# Mutational analysis of a minibinder against a cyanobacterial FHA domain-containing protein

The target is an FHA domain-containing protein from Cyanobacteriota.

Target sequence: MMSNLPPSTASSSSPLHFLQQHPLLLDALLMNCNYDLDEVTRLIQPALAASDRCQRTPYYIQAVAVGNTHFLMTNAATVQATEITPQPSTWLVGRSPACAITIVNRLVSRCHAVIGYQTTYGFYIADLSSSNGTRVNHRRLVPSERCSLQDGDLLQLGGLKLEFFLVSQVRQLAAIDETTCY

Starting binder sequence: MSERRRLRVDIFPLIFPSRKIYLSRYRIYEEISSGNRVRRRLLHETSDKEEFLEKLDEFAREIQ

In silico complex, binder last:
């Protein structure tokens, strides 16, 4: 009946373990990094430590963008990372298990907000007529508003406060004078 | 592991923020994941935002 508490490595850093749990994400990241696993590991390491960036809240939602691969990570939901899907532009956020990010909090609506990505616009959030509203940096979103998200933004989904982080890696193709991509 | 059911929405097309929105079309999909496979089925499509929100809530209540 007695067991040791697990070490905290699962919450702070284990890039290979994380990637092994997300094989489709690993495949996508490898393609974006010229199949250089060390590069993928270096890219994911800071993303896995996102909770260390929290200054105002213990919770975060982090968007990770590497080439054409876009996904969200969080410590506020039942899953740590969203699954890779073909060219998705939106992720539902809410209390419902139907959401990509399922937050178990009674002040959060079943389908509270949507976070999306648009190539020419970047990451954004929109309120889906939630009961308690959505705020970005203390300003409540109006019903039709899409609000651009920046690294460090404070989000409030009803009464739940969390910080938004953005991790972006732009691949430099053919711009490196001495390096072949293949 | 068993199948995992989620909802996904697509909102087509939005022109931001310095432009008028020409047409918003809302699609609600059921997304079913099993291992390395993902299947998607269209549940509803509308150009009416209120209908979209109502249907989205209805479908979300049915998924446990």
């Amino acid at each position: 009946m007695m067991s040791n508490l697990p070490p905290s490595t699962a919450s702070s850093s284990s890039p290979l373990h994380f990637l092994q749990q997300h094989p489709l994400l690993l495949d996508a990241l490898l393609m974006n990094c010229n199949y250089d696993l060390d590069e993928v590991t270096r890219l994911i390491q800071p993303a896995l430590a996102a909770s260390d960036r929290c200054q105002r809240t213990p919770y975060y939602i982090q968007a990770v963008a590497v080439g054409n691969t876009h996904f969200l990570m969080t410590n506020a939901a039942t899953v740590q990372a969203t699954e890779i899907t073909p060219q998705p532009s939106t992720w539902l956020v809410g209390r419902s298990p139907a959401c990509a990010i399922t937050i178990v909090n009674r002040l959060v609506s079943r389908c509270h907000a949507v976070i999306g990505y648009q190539t020419t616009y970047g990451f954004y959030i929109a309120d889906l007529s939630s009961s308690n509203g959505t705020r970005v940096n203390h300003r409540r979103l109006v019903p039709s508003e899409r609000c651009s998200l920046q690294d460090g933004d404070l989000l409030q989904l009803g009464g739940l406060k969390l910080e938004f982080f953005l991790v972006s890696q732009v691949r430099q193709l053919a711009a490196i004078d001495e390096t072949t991509c293949y | 592991m068993s199948e995992r059911r989620r909802l996904r929405v697509d909102i087509f097309p939005l022109i931001f923020p310095s432009r008028k929105i020409y047409l918003s079309r809302y699609r609600i999909y059921e997304e079913i994941s099993s291992g390395n496979r993902v299947r998607r089925r269209l549940l509803h499509e509308t150009s009416d935002k209120e209908e979209f929100l109502e249907k989205l809530d209805e479908f979300a209540r049915e998924i446990q």

All structures and binding outcomes described here are predicted, with no affinity measurements behind them.

1. The first variant changes Leu56 to Ile in the binder's helix, where the leucine rests against the target's Leu92 and Cys111. The modelled interaction gets weaker, and the starting sequence remains the working design. Ile56 reaches Leu92 but not Cys111, while the binder's Arg6 gains a salt bridge to target Glu83. Isoleucine branches closer to the backbone, which probably suits this hydrophobic patch less well.

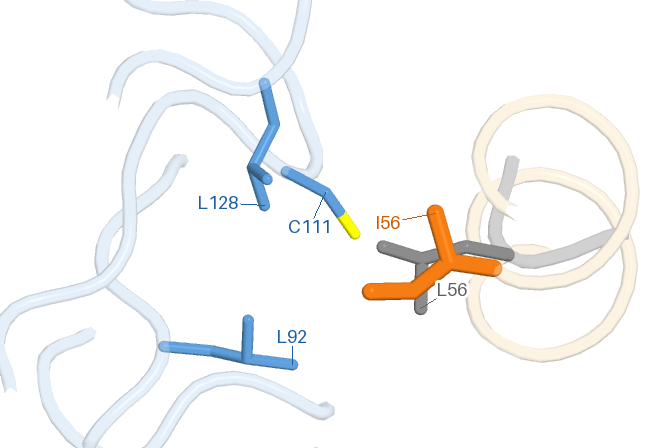
Leu56 to Ile, with the old side chain in gray, the new one in orange and target Leu92, Cys111 and Leu128 in blue. Here and below, any dashes link polar atoms that lie close in one sampled model; some don't hold up in repeat predictions, and the text doesn't count them.

2. Arg5 to Tyr is combined with Arg61 to Glu. Arg5, in the binder's first strand, grazes target Pro97 and Ala98, and helical Arg61 lies against the like-charged target Arg110. This variant scores below the working design. Tyr5 remains marginal, and Glu61 forms a salt bridge with Arg110. That apparently favorable pairing leaves the decline unexplained.

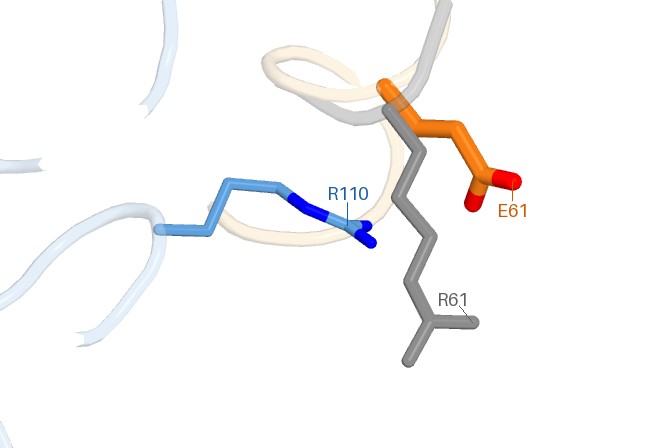
Arg61 to Glu beside target Arg110.

3. Two mutations fall in the first strand, Arg5 to Lys and Leu7 to Phe. Arg5 only brushes target Pro97 and Ala98, whereas Leu7 packs against Ala98 and hydrogen bonds with it, backbone to backbone. The predicted effect is strongly negative, and the binder can no longer be placed reliably. An aromatic ring may crowd the strand pairing, although the lysine could also contribute.

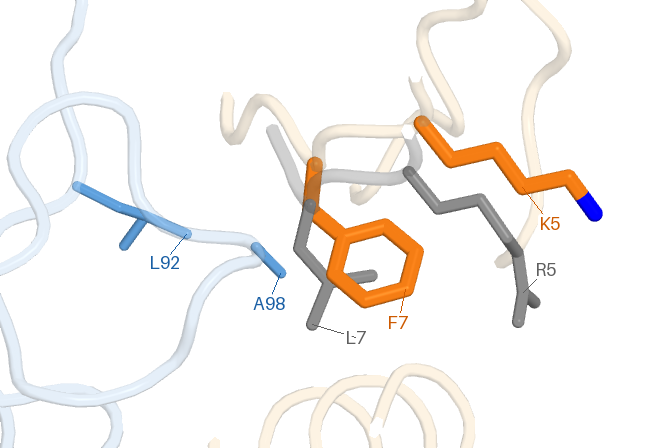
Leu7 to Phe and Arg5 to Lys, with target Leu92 and Ala98.

4. Arg8 to Gln, in the first strand, accompanies Asn36 to Asp, in a loop. Arg8 skims the target's Thr85, Pro86 and Pro88 through Thr90, and Asn36 skims its Pro23 and Leu24. The modelled interaction gets stronger, and both mutations enter the working design. Gln8 packs against Pro88 and hydrogen bonds to Thr90, while Asp36 only grazes Leu24. The shorter, neutral amide plausibly fits this surface better, though this variant does not separate the mutations.

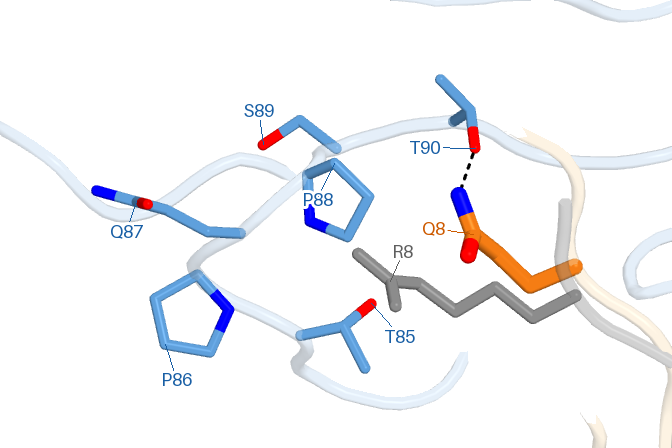
Arg8 to Gln along the target segment from Thr85 to Thr90.

5. Arg40 to Val alters a residue of the binder's third strand that leans on target Pro88. The variant scores below the working design. Val40 has no persistent target contact, and the binder's Gln8 loses its hydrogen bond to target Thr90. Valine is probably too short to reach Pro88, and the arginine may also help position the glutamine.

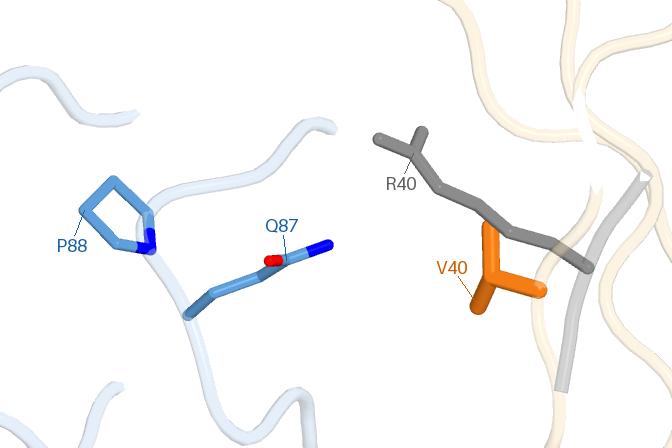
Arg40 to Val near target Gln87 and Pro88.

6. The next variant pairs Gln8 to Arg with Lys49 to Gln. Gln8 engages target Pro88 and Thr90, and helical Lys49 hydrogen bonds to target Ser144. Here the predicted effect is negative. Arg8 bonds to the Thr90 backbone but gives up the Pro88 packing, and Gln49 merely brushes target Pro143 and Ser144. Either loss could outweigh the new packing of binder Pro13 against target Arg146.

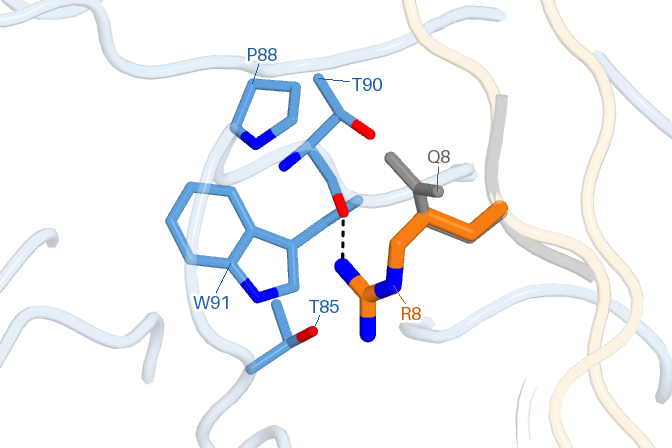
Gln8 to Arg, with target Thr85, Pro88, Thr90 and Trp91.

7. Ile11 to Leu is made together with Tyr22 to Pro. Ile11, in the first strand, hydrogen bonds through its backbone to target Arg146, while the loop residue Tyr22 has no lasting target contact. The pair scores above the working design and is carried forward. Leu11 keeps the bond and adds packing against target Val114, although binder Arg6 slips off target Ala100. Better hydrophobic fit may be responsible, but Pro22, still without a partner, could help by stiffening its loop.

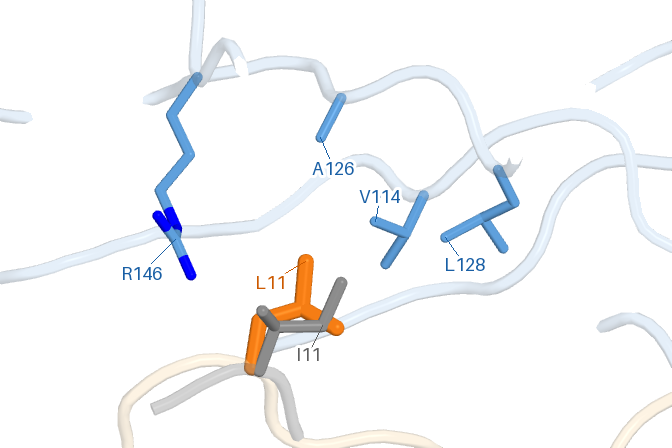
Ile11 to Leu among target Val114, Ala126, Leu128 and Arg146.

8. Arg6 to Lys replaces a first-strand residue that forms a salt bridge with target Glu83. The modelled interaction is essentially unchanged, and the arginine stays. Lys6 instead hydrogen bonds to the backbone of target Pro97 and Cys99 and packs against Ala98, while binder Val38 loses its packing with target Leu24. The gains and losses appear to cancel.

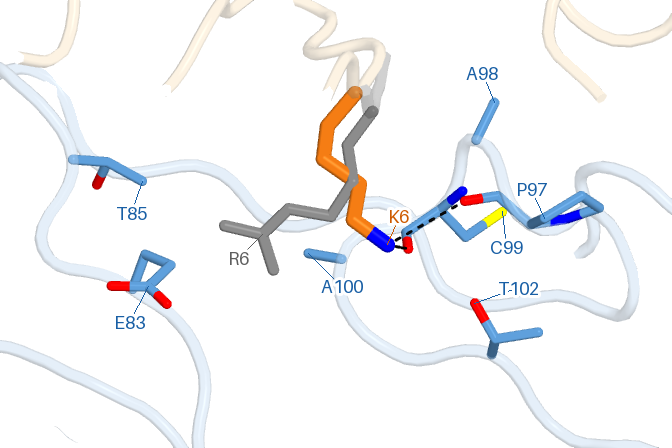
Arg6 to Lys, with target Glu83 and Pro97 through Ala100.

9. Asp10 to Glu lengthens a first-strand side chain that has no consistent partner on the target. The predicted effect is about neutral, so the mutation is not retained. Glu10 reaches target Pro88, but binder Leu11 loses its packing against target Val114, which may offset the gain.

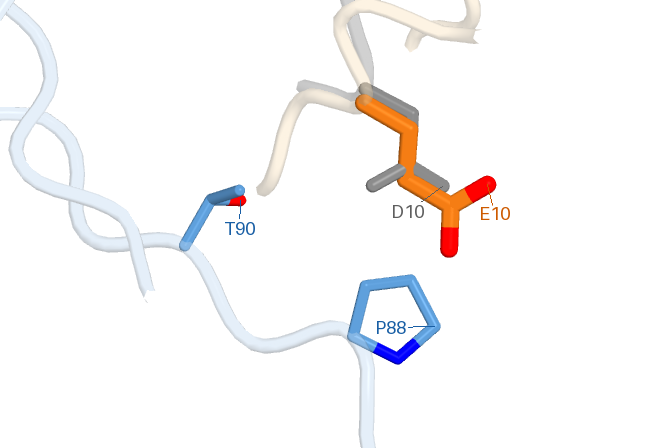
Asp10 to Glu near target Pro88 and Thr90.

10. Phe12 to Asp is coupled with Ala60 to Met. Phe12, in the first strand, lies against target Tyr124 and Arg146, and helical Ala60 lightly touches target Ser96, Ala98 and Cys111. The modelled interaction gets weaker. Met60 now packs against those same neighbors, but Asp12 makes no stable contact. Losing the aromatic ring may cost more than the methionine adds, or the methionine may itself crowd the site.

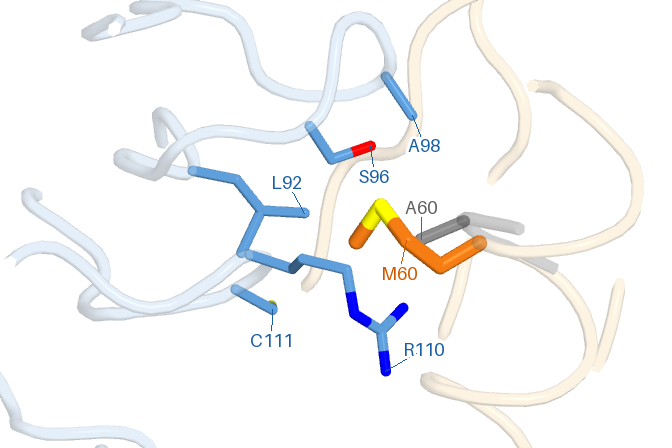
Ala60 to Met among target Leu92, Ser96, Ala98, Arg110 and Cys111.

11. This variant introduces Arg5 to Phe and Pro17 to Tyr. Arg5 grazes target Pro97 and Ala98, and the loop residue Pro17 has no regular target contact. The result scores far below the working design. Neither ring gains a contact, and binder Val38 comes away from target Leu24. These small changes do not account for so large a drop.

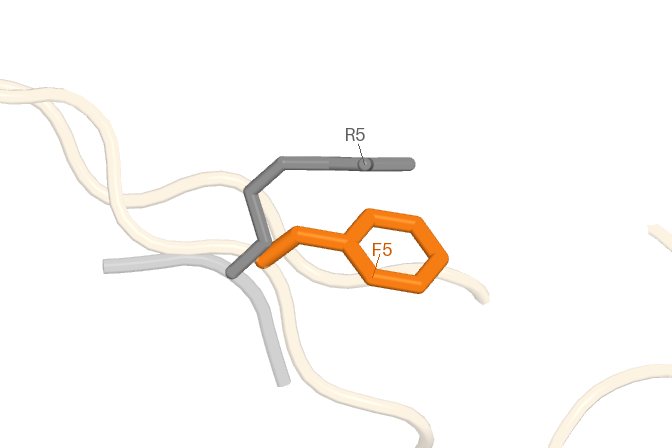
Arg5 to Phe, with no target residue near enough to be drawn.

12. Leu7 to Met comes with Arg40 to Glu. Leu7 packs and pairs its backbone with target Ala98, while Arg40 by now only brushes target Pro88. The modelled interaction gets much weaker. Yet Met7 keeps its hold on Ala98 and adds target Leu92, Glu40 grazes target Pro86, and the backbone of binder Ala60 bonds to target Ser96. The contacts offer no clear cause; methionine's flexibility and the charge reversal are both candidates.

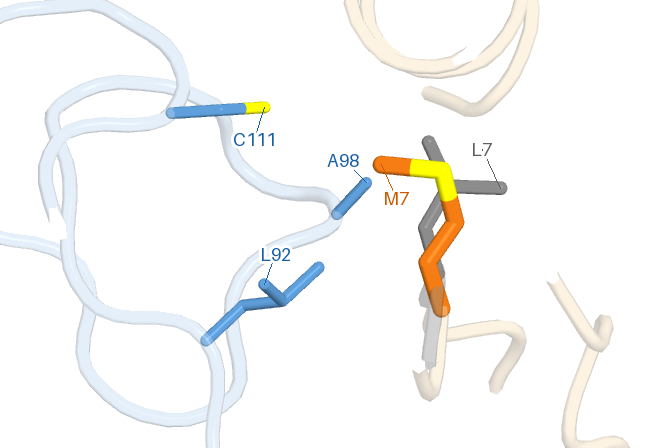
Leu7 to Met, with target Leu92, Ala98 and Cys111.

13. Val9 to Leu and Phe12 to Val both alter the first strand. Val9 packs against target Leu92 and Val114 and bonds through its backbone to Thr90; Phe12 rests on target Tyr124 and Arg146. Their joint predicted effect is negative. Leu9 loses Leu92, Val12 disengages, and the binder's Gln8 and Val38 lose their bond to target Thr90 and packing with target Leu24, respectively. These losses seem to outweigh new packing of binder Leu7 against Leu92 and new backbone bonds from binder Ile15 and Ala60 to target Arg146 and Ser96.

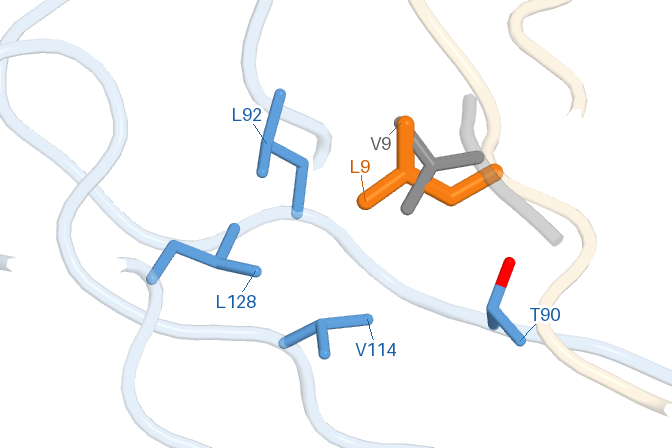
Val9 to Leu among target Thr90, Leu92, Val114 and Leu128.

14. Pro17 to Thr changes a binder loop residue that lacks any sustained target contact. The variant scores about level with the working design, which keeps its proline. Thr17 finds no partner either, suggesting that the proline ring is not essential here.

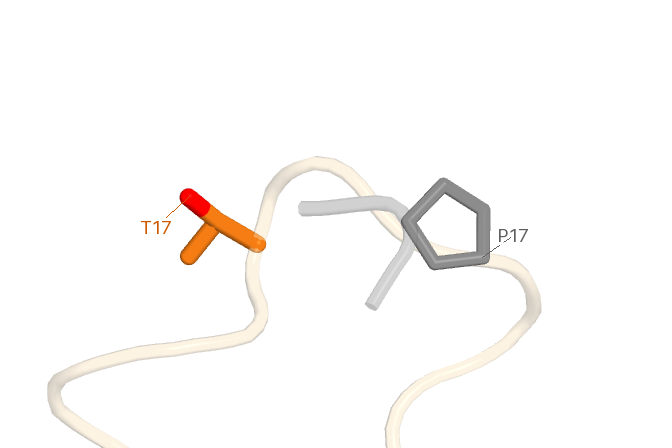
Pro17 to Thr, with the old binder laid onto the new pose and no target residue close enough to draw.

15. Leu7 to Arg is made alone, at the strand position that packs and pairs with target Ala98. The predicted effect is strongly negative. Arg7 preserves both the backbone bond and the packing, so lost contacts are not the explanation. A charge near the target's nonpolar Leu92 and Ala98 may be costly, and the earlier variants suggest that leucine's shape could matter too.

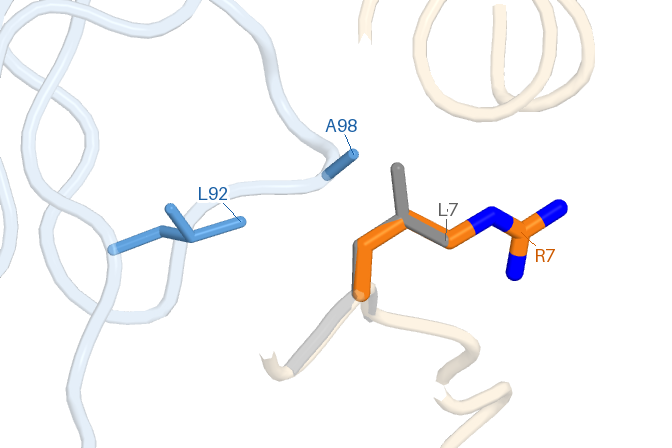
Leu7 to Arg beside target Leu92 and Ala98.

16. Arg4 to His is joined by Leu56 to Trp. Arg4, in the first strand, forms a salt bridge with target Glu83, and Leu56 sits against target Leu92 and Cys111. The variant scores far below the working design, and no dependable binding arrangement emerges. Tryptophan may be too bulky for a site where even isoleucine is disfavored, but removing the arginine could share responsibility.

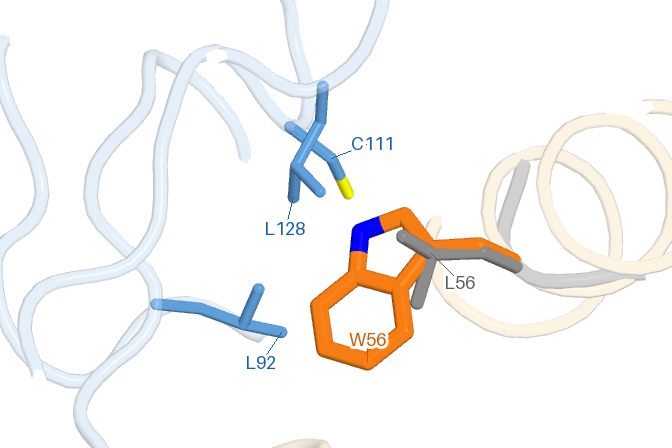
Leu56 to Trp, laid onto the earlier design's pose, with target Leu92, Cys111 and Leu128.

17. Arg19 to Pro affects a binder loop residue with no persistent hold on the target. The modelled interaction gets stronger, and the mutation joins the working design. Pro19 only brushes target Tyr121, Glu145 and Arg146, but binder Phe16 now packs against target Tyr121, Tyr124 and Arg146, while binder Val38 leaves target Leu24. Proline probably acts indirectly, restricting the loop to a shape that presents the phenylalanine ring.

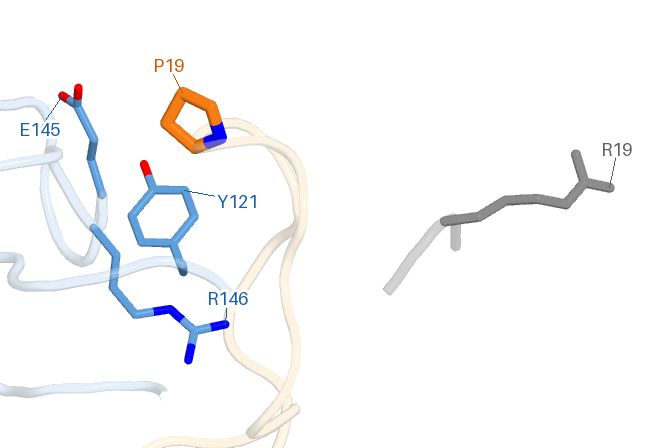
Arg19 to Pro, with the old binder laid onto the new pose, near target Tyr121, Glu145 and Arg146.

18. Leu7 to Ile is paired with Pro13 to Arg. Leu7 packs and pairs with target Ala98, and the loop residue Pro13 bonds through its backbone to target Arg146. The modelled interaction gets much weaker. Ile7 keeps its contacts and adds target Leu92, binder Val38 regains target Leu24, and binder Arg40 bonds to the backbone of target Gln87. However, Arg13 disengages, and the binder's Leu14, Phe16 and Leu23 lose target Pro88, Tyr124 and Ser144, respectively. This suggests a disturbed loop, though the isoleucine cannot be excluded as a cause.

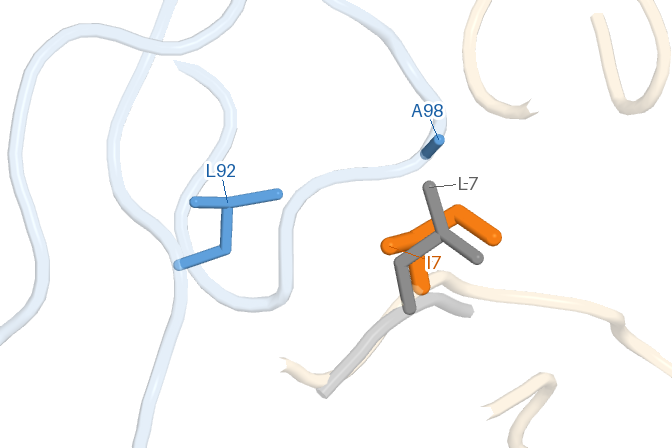
Leu7 to Ile beside target Leu92 and Ala98.

The best design overall is variant 17, whose predicted interaction is far stronger than that of the starting binder and whose interface is modelled with confidence. It carries Arg8 to Gln, Ile11 to Leu, Arg19 to Pro, Tyr22 to Pro and Asn36 to Asp.

Final binder sequence: MSERRRLQVDLFPLIFPSPKIPLSRYRIYEEISSGDRVRRRLLHETSDKEEFLEKLDEFAREIQ

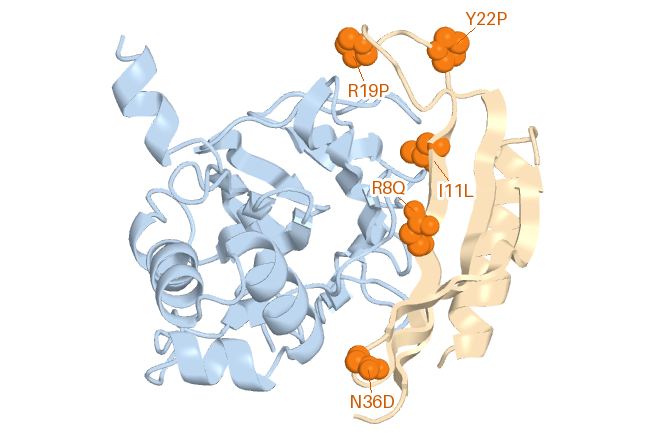
The final complex, with the target in pale blue, the binder in pale orange and side chains that differ from the start as orange spheres.

The predictions favor a binder whose first strand is anchored by backbone hydrogen bonds, from Leu7, Val9 and Leu11 to the target's Ala98, Thr90 and Arg146. Along that strand they favor leucine at position 7, a neutral amide at 8 for target Thr90, and aliphatic side chains at 9 and 11 near target Val114. An aromatic residue at 12 also seems preferred, although the evidence at 8, 9, 11 and 12 comes only from paired mutations.

In the following loop, the models favor proline at 19, and possibly at 13 and 22, with the ring of Phe16 against the target's Gln118, Tyr121, Tyr124 and Arg146, and further nonpolar packing from the binder's Leu14 and Leu23. On the helix, Leu53, Leu56 and Ile63 supply hydrophobic contact with target Leu128, Cys111 and Ala98, respectively, and the binder's acidic Asp57 pairs with target Arg110.

The predictions disfavor arginine at binder position 7, isoleucine at 56 and valine at 40, and every other variant that replaces Leu7, Leu56, Arg40, Phe12 or Arg5 also scores lower, albeit alongside a second mutation. An added contact or salt bridge is not enough in these models, which tend to favor preserving the fit of the strand and helix while supporting the loop that carries Phe16.